Nanobody design against ribosomal protein uS15c

This site on small ribosomal subunit protein uS15c from Cycas taitungensis posed a mixed chemical problem. Its helices and loops presented nonpolar side chains among charged ones, so a binder had to cover greasy surface without burying charges that lacked partners. All structures and binding effects described here, however plausible, were computed rather than measured.

Target sequence: MPKNSPIRSSLILKERRRSVESQIYHLTDRILRLTHHLELHRRDYSSQRGLWQILGKRKRLLVYLSKRNRPRYEDLIGQLSIRGLKIR

Starting nanobody: EVQLVESGGGLVQPGRSLTLSCAASGFTISTAVMGWYRQAPGKQRELVAAILGSVTEYADSVKGRFTISRDNAKNSIYLQMNSLRPEDTALYYCAAESLFGPDNYWGQGTQVTVSS

A model of the two together, with the target as the first chain:
Amino acid sequence: MPKNSPIRSSLILKERRRSVESQIYHLTDRILRLTHHLELHRRDYSSQRGLWQILGKRKRLLVYLSKRNRPRYEDLIGQLSIRGLKIR
Amino acid sequence: EVQLVESGGGLVQPGRSLTLSCAASGFTISTAVMGWYRQAPGKQRELVAAILGSVTEYADSVKGRFTISRDNAKNSIYLQMNSLRPEDTALYYCAAESLFGPDNYWGQGTQVTVSS
């Protein structure tokens, strides 16, 4: 059986998509949605705690990436900057 | 260029109040986690208070005494410090962590000294 089957290649791509960069991107989306939610539901203390926990996780991933793989970190920051301009 | 400029530090007696201000330029504060940090001589810099949108977080040592606030129209944040104690003596820094930028930004610091 060929060891380069399409299913195996797809799993490798899915694992890459769950990378540090993908987690940071997803966490950024969650932060934005949660911040908007809390403007309307200011007494939702569980969500407030969750927001700060997610911010902490995102920061730790950014620090990790910047120390372990500077080129990937720089690329991610560039993509985030472009996304920030489009959101406005 | 991004700049954070702190003001409002000074010498005050224990039990008194101070208000610190931080004016930001070169970015919009609503796209960043804004915060106040402090560093006493010989100690590590520590978070005092942070704000994102309307959501705030405080260090345990200042809860109930300090209040962080923001004014988007002036692109500024503030720290109201009440019931000041000698252990609050430190150099206070404004900081920003942009959600869409490369790094944290820091101001130059403003000295707060609480002494009788």
């Amino acid at each position: 059986m060929p060891k380069n089957s399409p299913i195996r290649s797809s799993l490798i791509l899915k694992e890459r998509r769950r990378s540090v960069e993908s987690q940071i991107y997803h966490l950024t989306d969650r932060i934005l949605r949660l911040t908007h939610h809390l403007e309307l539901h200011r007494r939702d203390y569980s969500s407030q705690r969750g927001l700060w926990q997610i911010l902490g996780k995102r920061k730790r991933l950014l620090v990790y990436l910047s120390k372990r793989n500077r080129p990937r970190y720089e690329d991610l920051i560039g993509q985030l900057s472009i996304r920030g301009l489009k959101i406005r | 260029e991004v700049q954070l400029v702190e003001s409002g530090g000074g010498l005050v007696q224990p039990g008194r109040s101070l208000t610190l201000s931080c004016a930001a330029s070169g970015f919009t504060i609503s796209t960043a986690v804004m915060g106040w940090y402090r560093q006493a001589p010989g100690k590590q810099r520590e978070l005092v208070a942070a704000i994102l949108g309307s959501v705030t977080e405080y260090a345990d040592s200042v809860k109930g005494r300090f209040t962080i606030s923001r004014d988007n129209a002036k692109n500024s944040i503030y720290l109201q410090m009440n019931s000041l104690r000698p252990e609050d003596t430190a150099l206070y820094y404004c900081a920003a962590e942009s959600l869409f930028g490369p790094d944290n930004y820091w101001g130059q610091g403003t000295q707060v000294t609480v002494s009788s």

Residues were numbered sequentially along each chain, not by an antibody scheme. The starting nanobody served as the first running best.

Trial 1. P102A in CDR3 was predicted to be harmless, but was not kept. Alanine retained proline's backbone hydrogen bond to target Tyr73, added one to Lys59, and exchanged packing on Ile77 for Leu62, Val63 and Tyr73. Binder Leu99 and Phe100 lost some contacts, perhaps offsetting the gains.

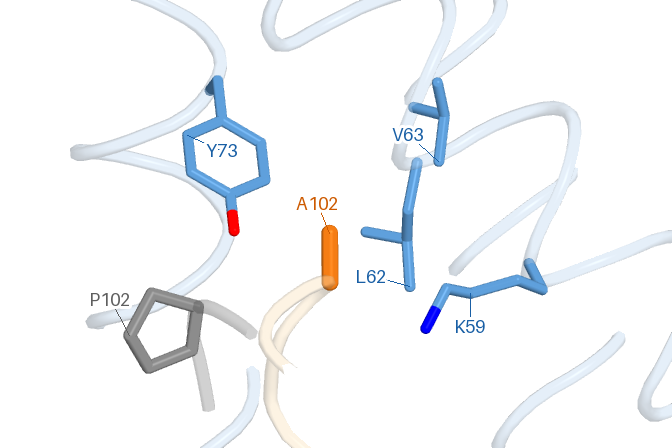
P102A near target Lys59, Leu62, Val63 and Tyr73, with the old binder overlaid on the new pose (old side chain gray, new orange, target blue). Dashes in these pictures mark polar contacts in a single prediction; only those that persist from model to model count as bonds in the text.

Trial 2. With V55S+P102I, predicted affinity decreased. Val55 in CDR2 had nestled against target Leu38, Gln48, Leu51 and Trp52. Serine may have covered this largely nonpolar patch poorly, but the variant could not be placed reliably, and either mutation could have been responsible.

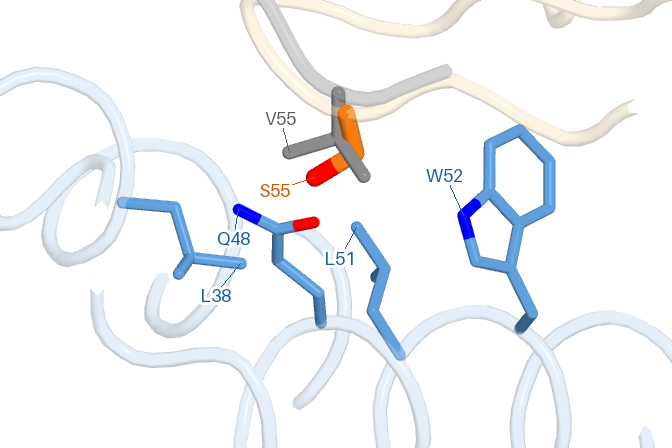
V55S, overlaid on the earlier pose, beside target Leu38, Gln48, Leu51 and Trp52.

Trial 3. S54T in CDR2 left predicted affinity about the same and was not adopted. Serine's backbone hydrogen bond to target Glu39 gave way to threonine packing against target Arg42, apparently an even trade.

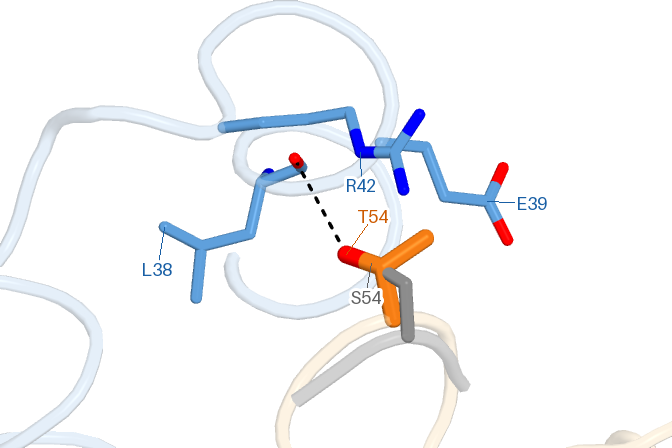
S54T near target Leu38, Glu39 and Arg42.

Trial 4. S54G+F100S was predicted to destabilize the complex. In CDR3, Phe100 had contacted target Thr28, Leu32, Leu80, Gly84 and Ile87. No dependable pose emerged, and losing that ring could not be separated from glycine's possible loosening of CDR2.

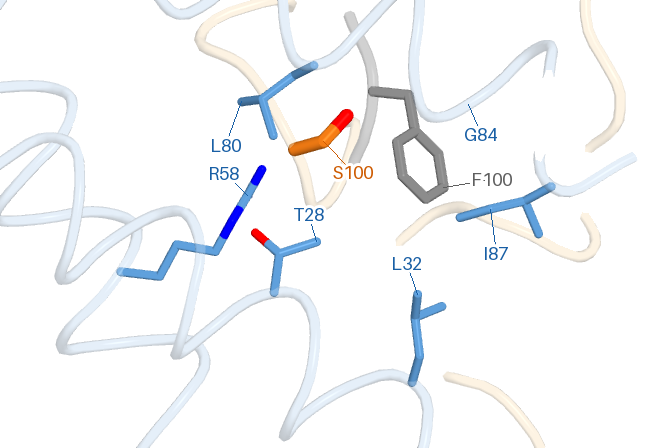
F100S, overlaid on the earlier pose, among target Thr28, Leu32, Leu80 and Ile87.

Trial 5. A50V+L52R in CDR2 was predicted to be harmful. Binder Ala50 had rested on target Trp52, and binder Leu52 on target Leu51 and Leu55. The new arrangement was uncertain, but added bulk or a buried charge could have disturbed this nonpolar face.

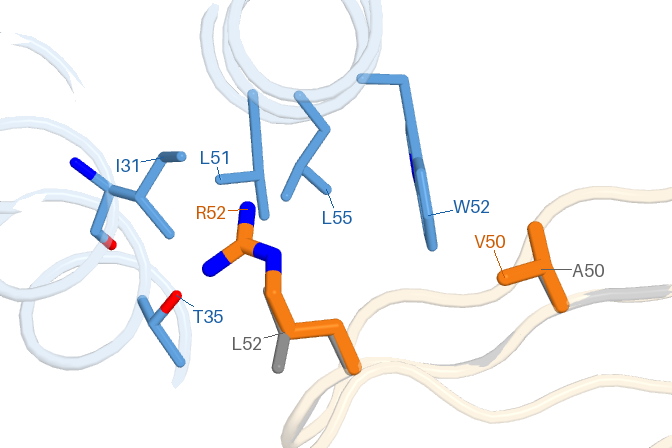
A50V+L52R, overlaid on the earlier pose, beside target Leu51, Trp52 and Leu55.

Trial 6. V55F decreased predicted affinity and left the binding geometry unresolved. Phenylalanine preserved valine's nonpolar character, so its ring was probably too large for the space by target Leu38, Leu51 and Trp52.

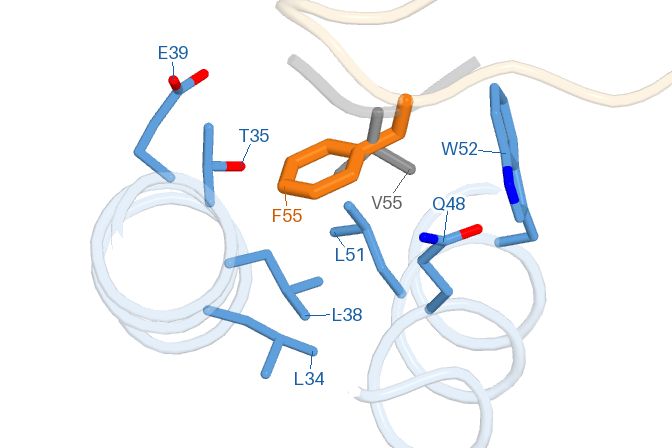
V55F among target Leu38, Gln48, Leu51 and Trp52.

Trial 7. F100Y was predicted to destabilize the complex. Tyrosine added only a hydroxyl to the ring that had lain against target Leu32, Leu80 and Ile87. That group may have lacked room or a polar partner, though no trustworthy pose was available to check.

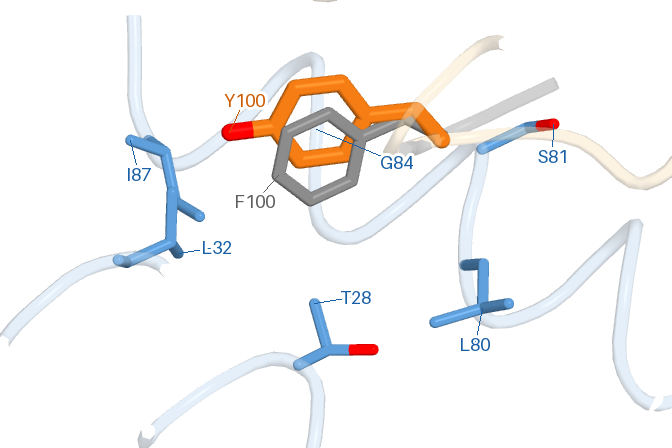
F100Y, overlaid on the earlier pose, near target Leu32, Leu80 and Ile87.

Trial 8. F100S alone was predicted to be harmful, and the binder's placement became uncertain. Removing the ring was thus damaging even without S54G, presumably because small, polar serine could not replace its broad hydrophobic contact.

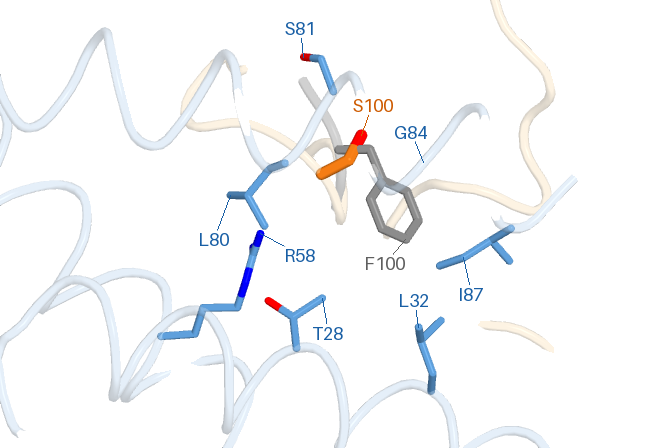
F100S, overlaid on the earlier pose, near target Leu32, Leu80, Ser81 and Ile87.

Trial 9. Under V55N+F100I, predicted affinity decreased. Asparagine brought an amide to valine's mostly nonpolar patch, while isoleucine replaced a flat ring with a shorter, branched group. Without a reliable structure or either single mutant, the cause remained open.

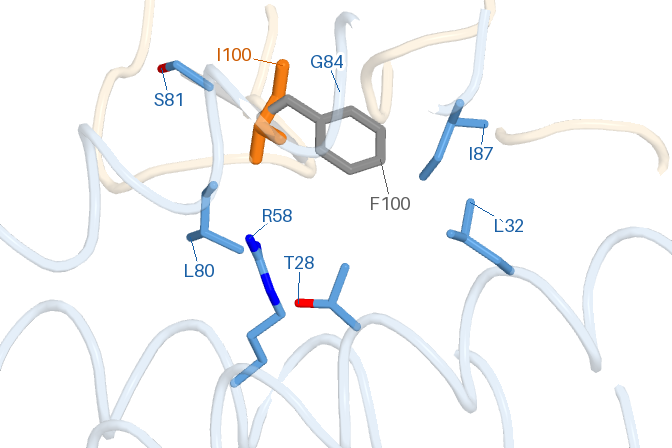
F100I, overlaid on the earlier pose, among target Thr28, Leu32, Leu80 and Ile87.

Trial 10. L52S+L99G was predicted to destabilize the complex. The two leucines had covered target Leu51 and Leu55 from CDR2, and Ile31 from CDR3. Trimming both probably sacrificed nonpolar packing, although the new contacts could not be assigned.

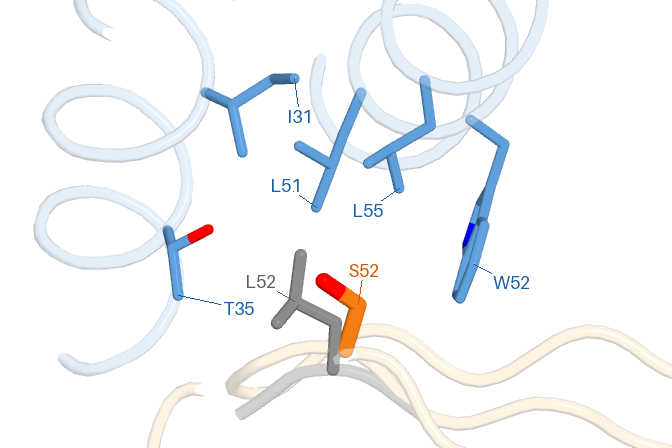
L52S, overlaid on the earlier pose, beside target Ile31, Leu51 and Leu55.

Trial 11. V55L decreased predicted affinity, and no convincing pose was found. Like phenylalanine, leucine was nonpolar but longer than valine, suggesting that the patch around target Leu38 and Trp52 selected for shape as well as hydrophobicity.

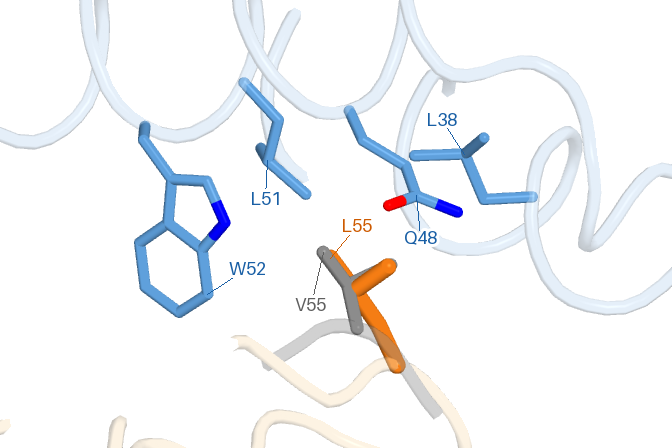
V55L among target Leu38, Gln48, Leu51 and Trp52.

Trial 12. V33T+S98T was predicted to be harmful. Val33 in CDR1 had leaned on target Trp52 and Leu55, whereas Ser98 in CDR3 only grazed target Arg58. A hydroxyl on the nonpolar face was one plausible cost, but the mutations were not separated and the geometry was unclear.

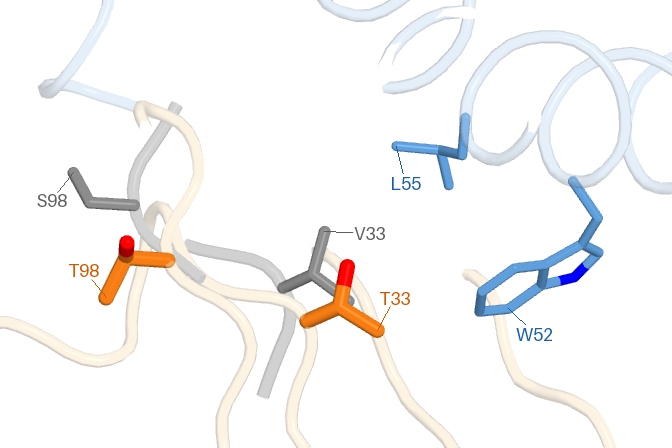
V33T+S98T with target Trp52 and Leu55.

Trial 13. With F100M+G101D, predicted affinity decreased and the pose was left in doubt. Flexible methionine may have filled the ring's space poorly. Alternatively, aspartate may have added unwelcome charge or bulk where binder Gly101 had just brushed target Ile77 and Ser81.

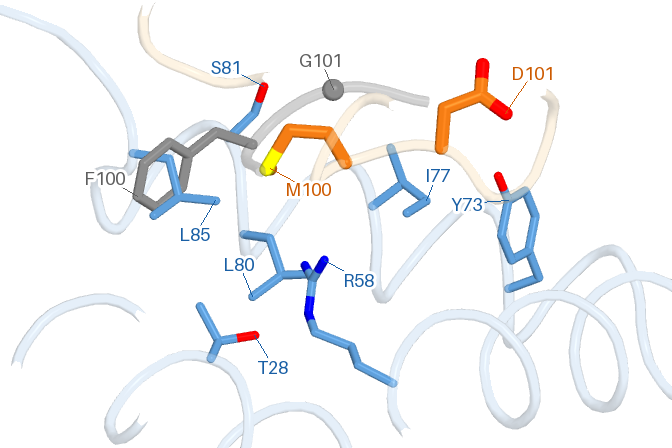
F100M+G101D near target Ile77, Leu80, Ser81 and Leu85.

Trial 14. E57K in CDR2 increased predicted affinity greatly and became the running best. Lysine lay against target Trp52, just as glutamate had, so the contacts did not explain the gain. A cation near the electron-rich indole ring might have been more favorable than an anion.

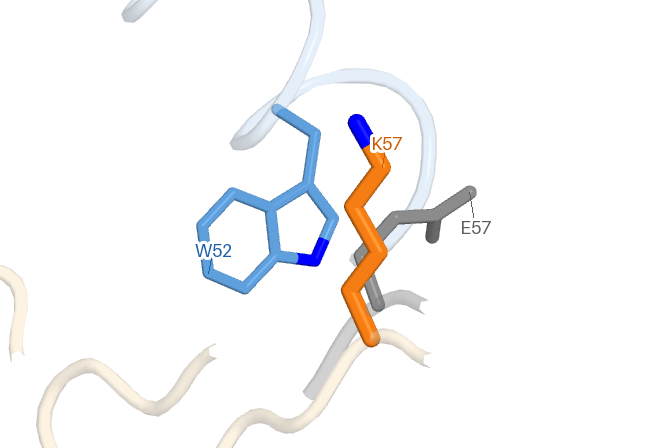
E57K beside target Trp52.

Trial 15. L99I, made on the E57K design, was predicted to be harmful. Isoleucine kept both leucine's contact with target Ile31 and its backbone hydrogen bond to target Arg58, leaving the loss unexplained. Branching nearer the backbone may have strained CDR3.

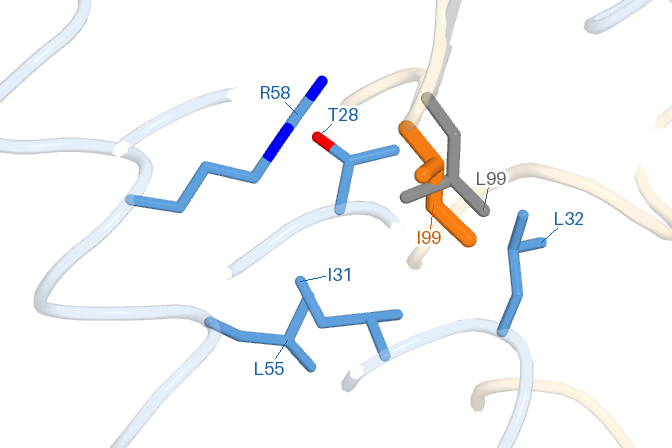
L99I near target Ile31, Leu55 and Arg58.

Trial 16. E97D+G101S in CDR3 was predicted to stabilize the complex, and both mutations were carried forward. The shorter Asp97 kept the salt bridge to target Lys59 and also packed against it, while Ser101 gained a backbone hydrogen bond to that lysine. The pose shifted: binder Leu52 left target Leu51 for Thr35 and Ile87, framework Arg70 hydrogen-bonded to the backbone of target Arg88, and binder Val55 and Leu99 lost target Gln48 and Ile31, respectively. Closer engagement of the lysine may have helped, but neither mutation could be credited alone.

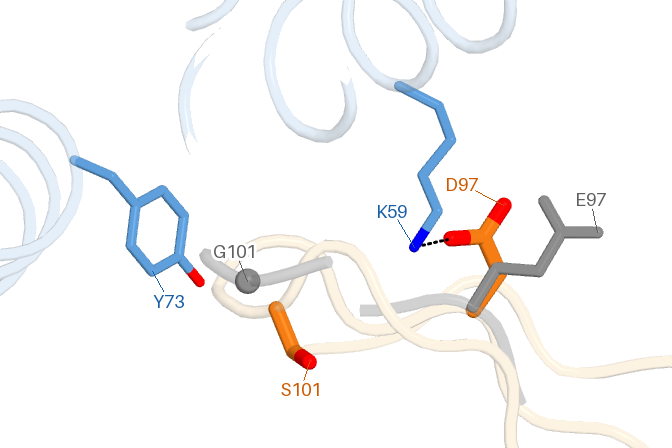
E97D+G101S near target Lys59 and Tyr73, with the old binder overlaid on the new pose.

Trial 17. L99F decreased predicted affinity sharply. Phenylalanine kept the backbone hydrogen bond to target Arg58 and added packing on Leu55 and Arg58. However, binder Arg70 and Asp103 lost their hydrogen bonds to target Arg88 and Lys59, respectively, and binder Leu52 returned from target Thr35 to Leu51. The larger ring seemingly gained local contact at the expense of the wider fit.

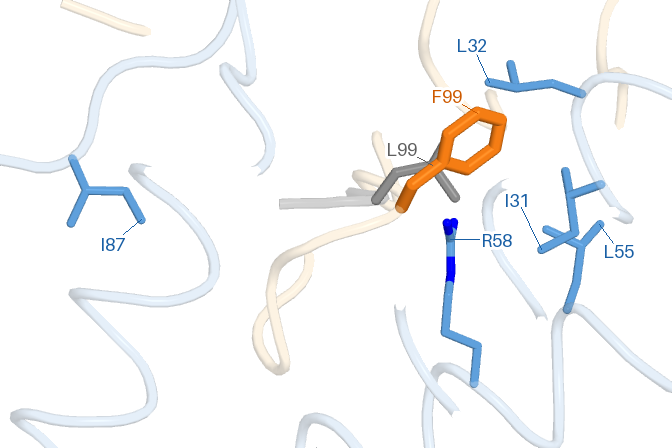
L99F among target Ile31, Leu55, Arg58 and Ile87.

Trial 18. P102A+N104T in CDR3 was predicted to be helpful and was kept. Proline had touched target Val63, Ser66 and Tyr73; alanine exchanged Ser66 for Leu62 and added a backbone hydrogen bond to Tyr73. Both mutated positions still hydrogen-bonded to target Lys59, although binder Ser101 lost its bond to that lysine and Phe100 its bond to the tyrosine. Since P102A alone had been neutral, the gain could have come from threonine, the pairing or the changed background.

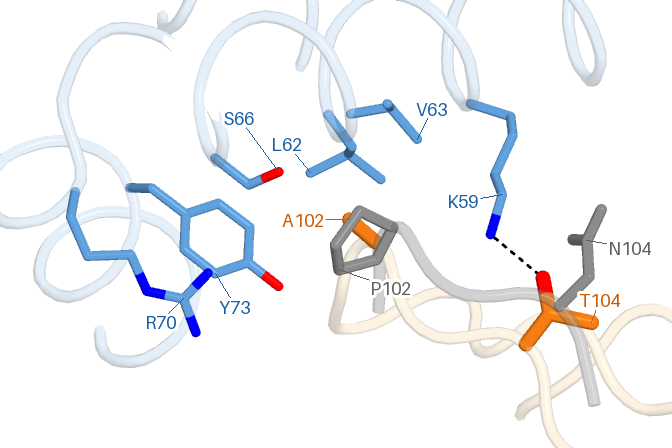
P102A+N104T near target Lys59, Leu62, Val63, Ser66 and Tyr73.

The overall best design carried E57K+E97D+G101S+P102A+N104T. Its interface was modelled with confidence, and its predicted affinity was far above that of the starting nanobody.

Final sequence: EVQLVESGGGLVQPGRSLTLSCAASGFTISTAVMGWYRQAPGKQRELVAAILGSVTKYADSVKGRFTISRDNAKNSIYLQMNSLRPEDTALYYCAADSLFSADTYWGQGTQVTVSS

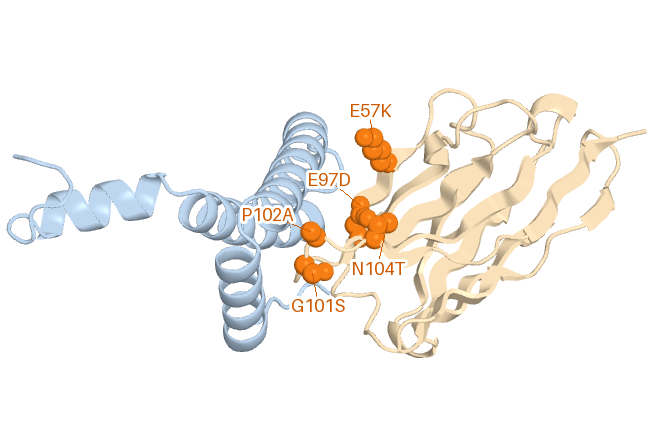
The whole final complex, with the target pale blue, the binder pale orange and the side chains that differ from the start as orange spheres.

The predictions favored a closely fitted nonpolar core. Binder Val33, Ala50, Leu52 and Val55 covered the helical face around target Trp52 and Leu55, with lysine strongly preferred to glutamate at binder position 57. In CDR3, Leu99 and Phe100 finished against target Leu85, with the ring also reaching Leu80, Ser81 and Gly84.

Around target Lys59, the predictions favored a set of polar partners: a short acid at binder position 97, the backbone at 102 and 103, and threonine at 104. Serine at 101 and a small alanine at 102 belonged to this arrangement, though all these CDR3 mutations improved the design only as tested in pairs. The clearest things to avoid were larger side chains at binder position 55, isoleucine or phenylalanine at 99, and tyrosine or serine at 100. Paired mutations also argued, less directly, against polar residues at 33, 52 and 55.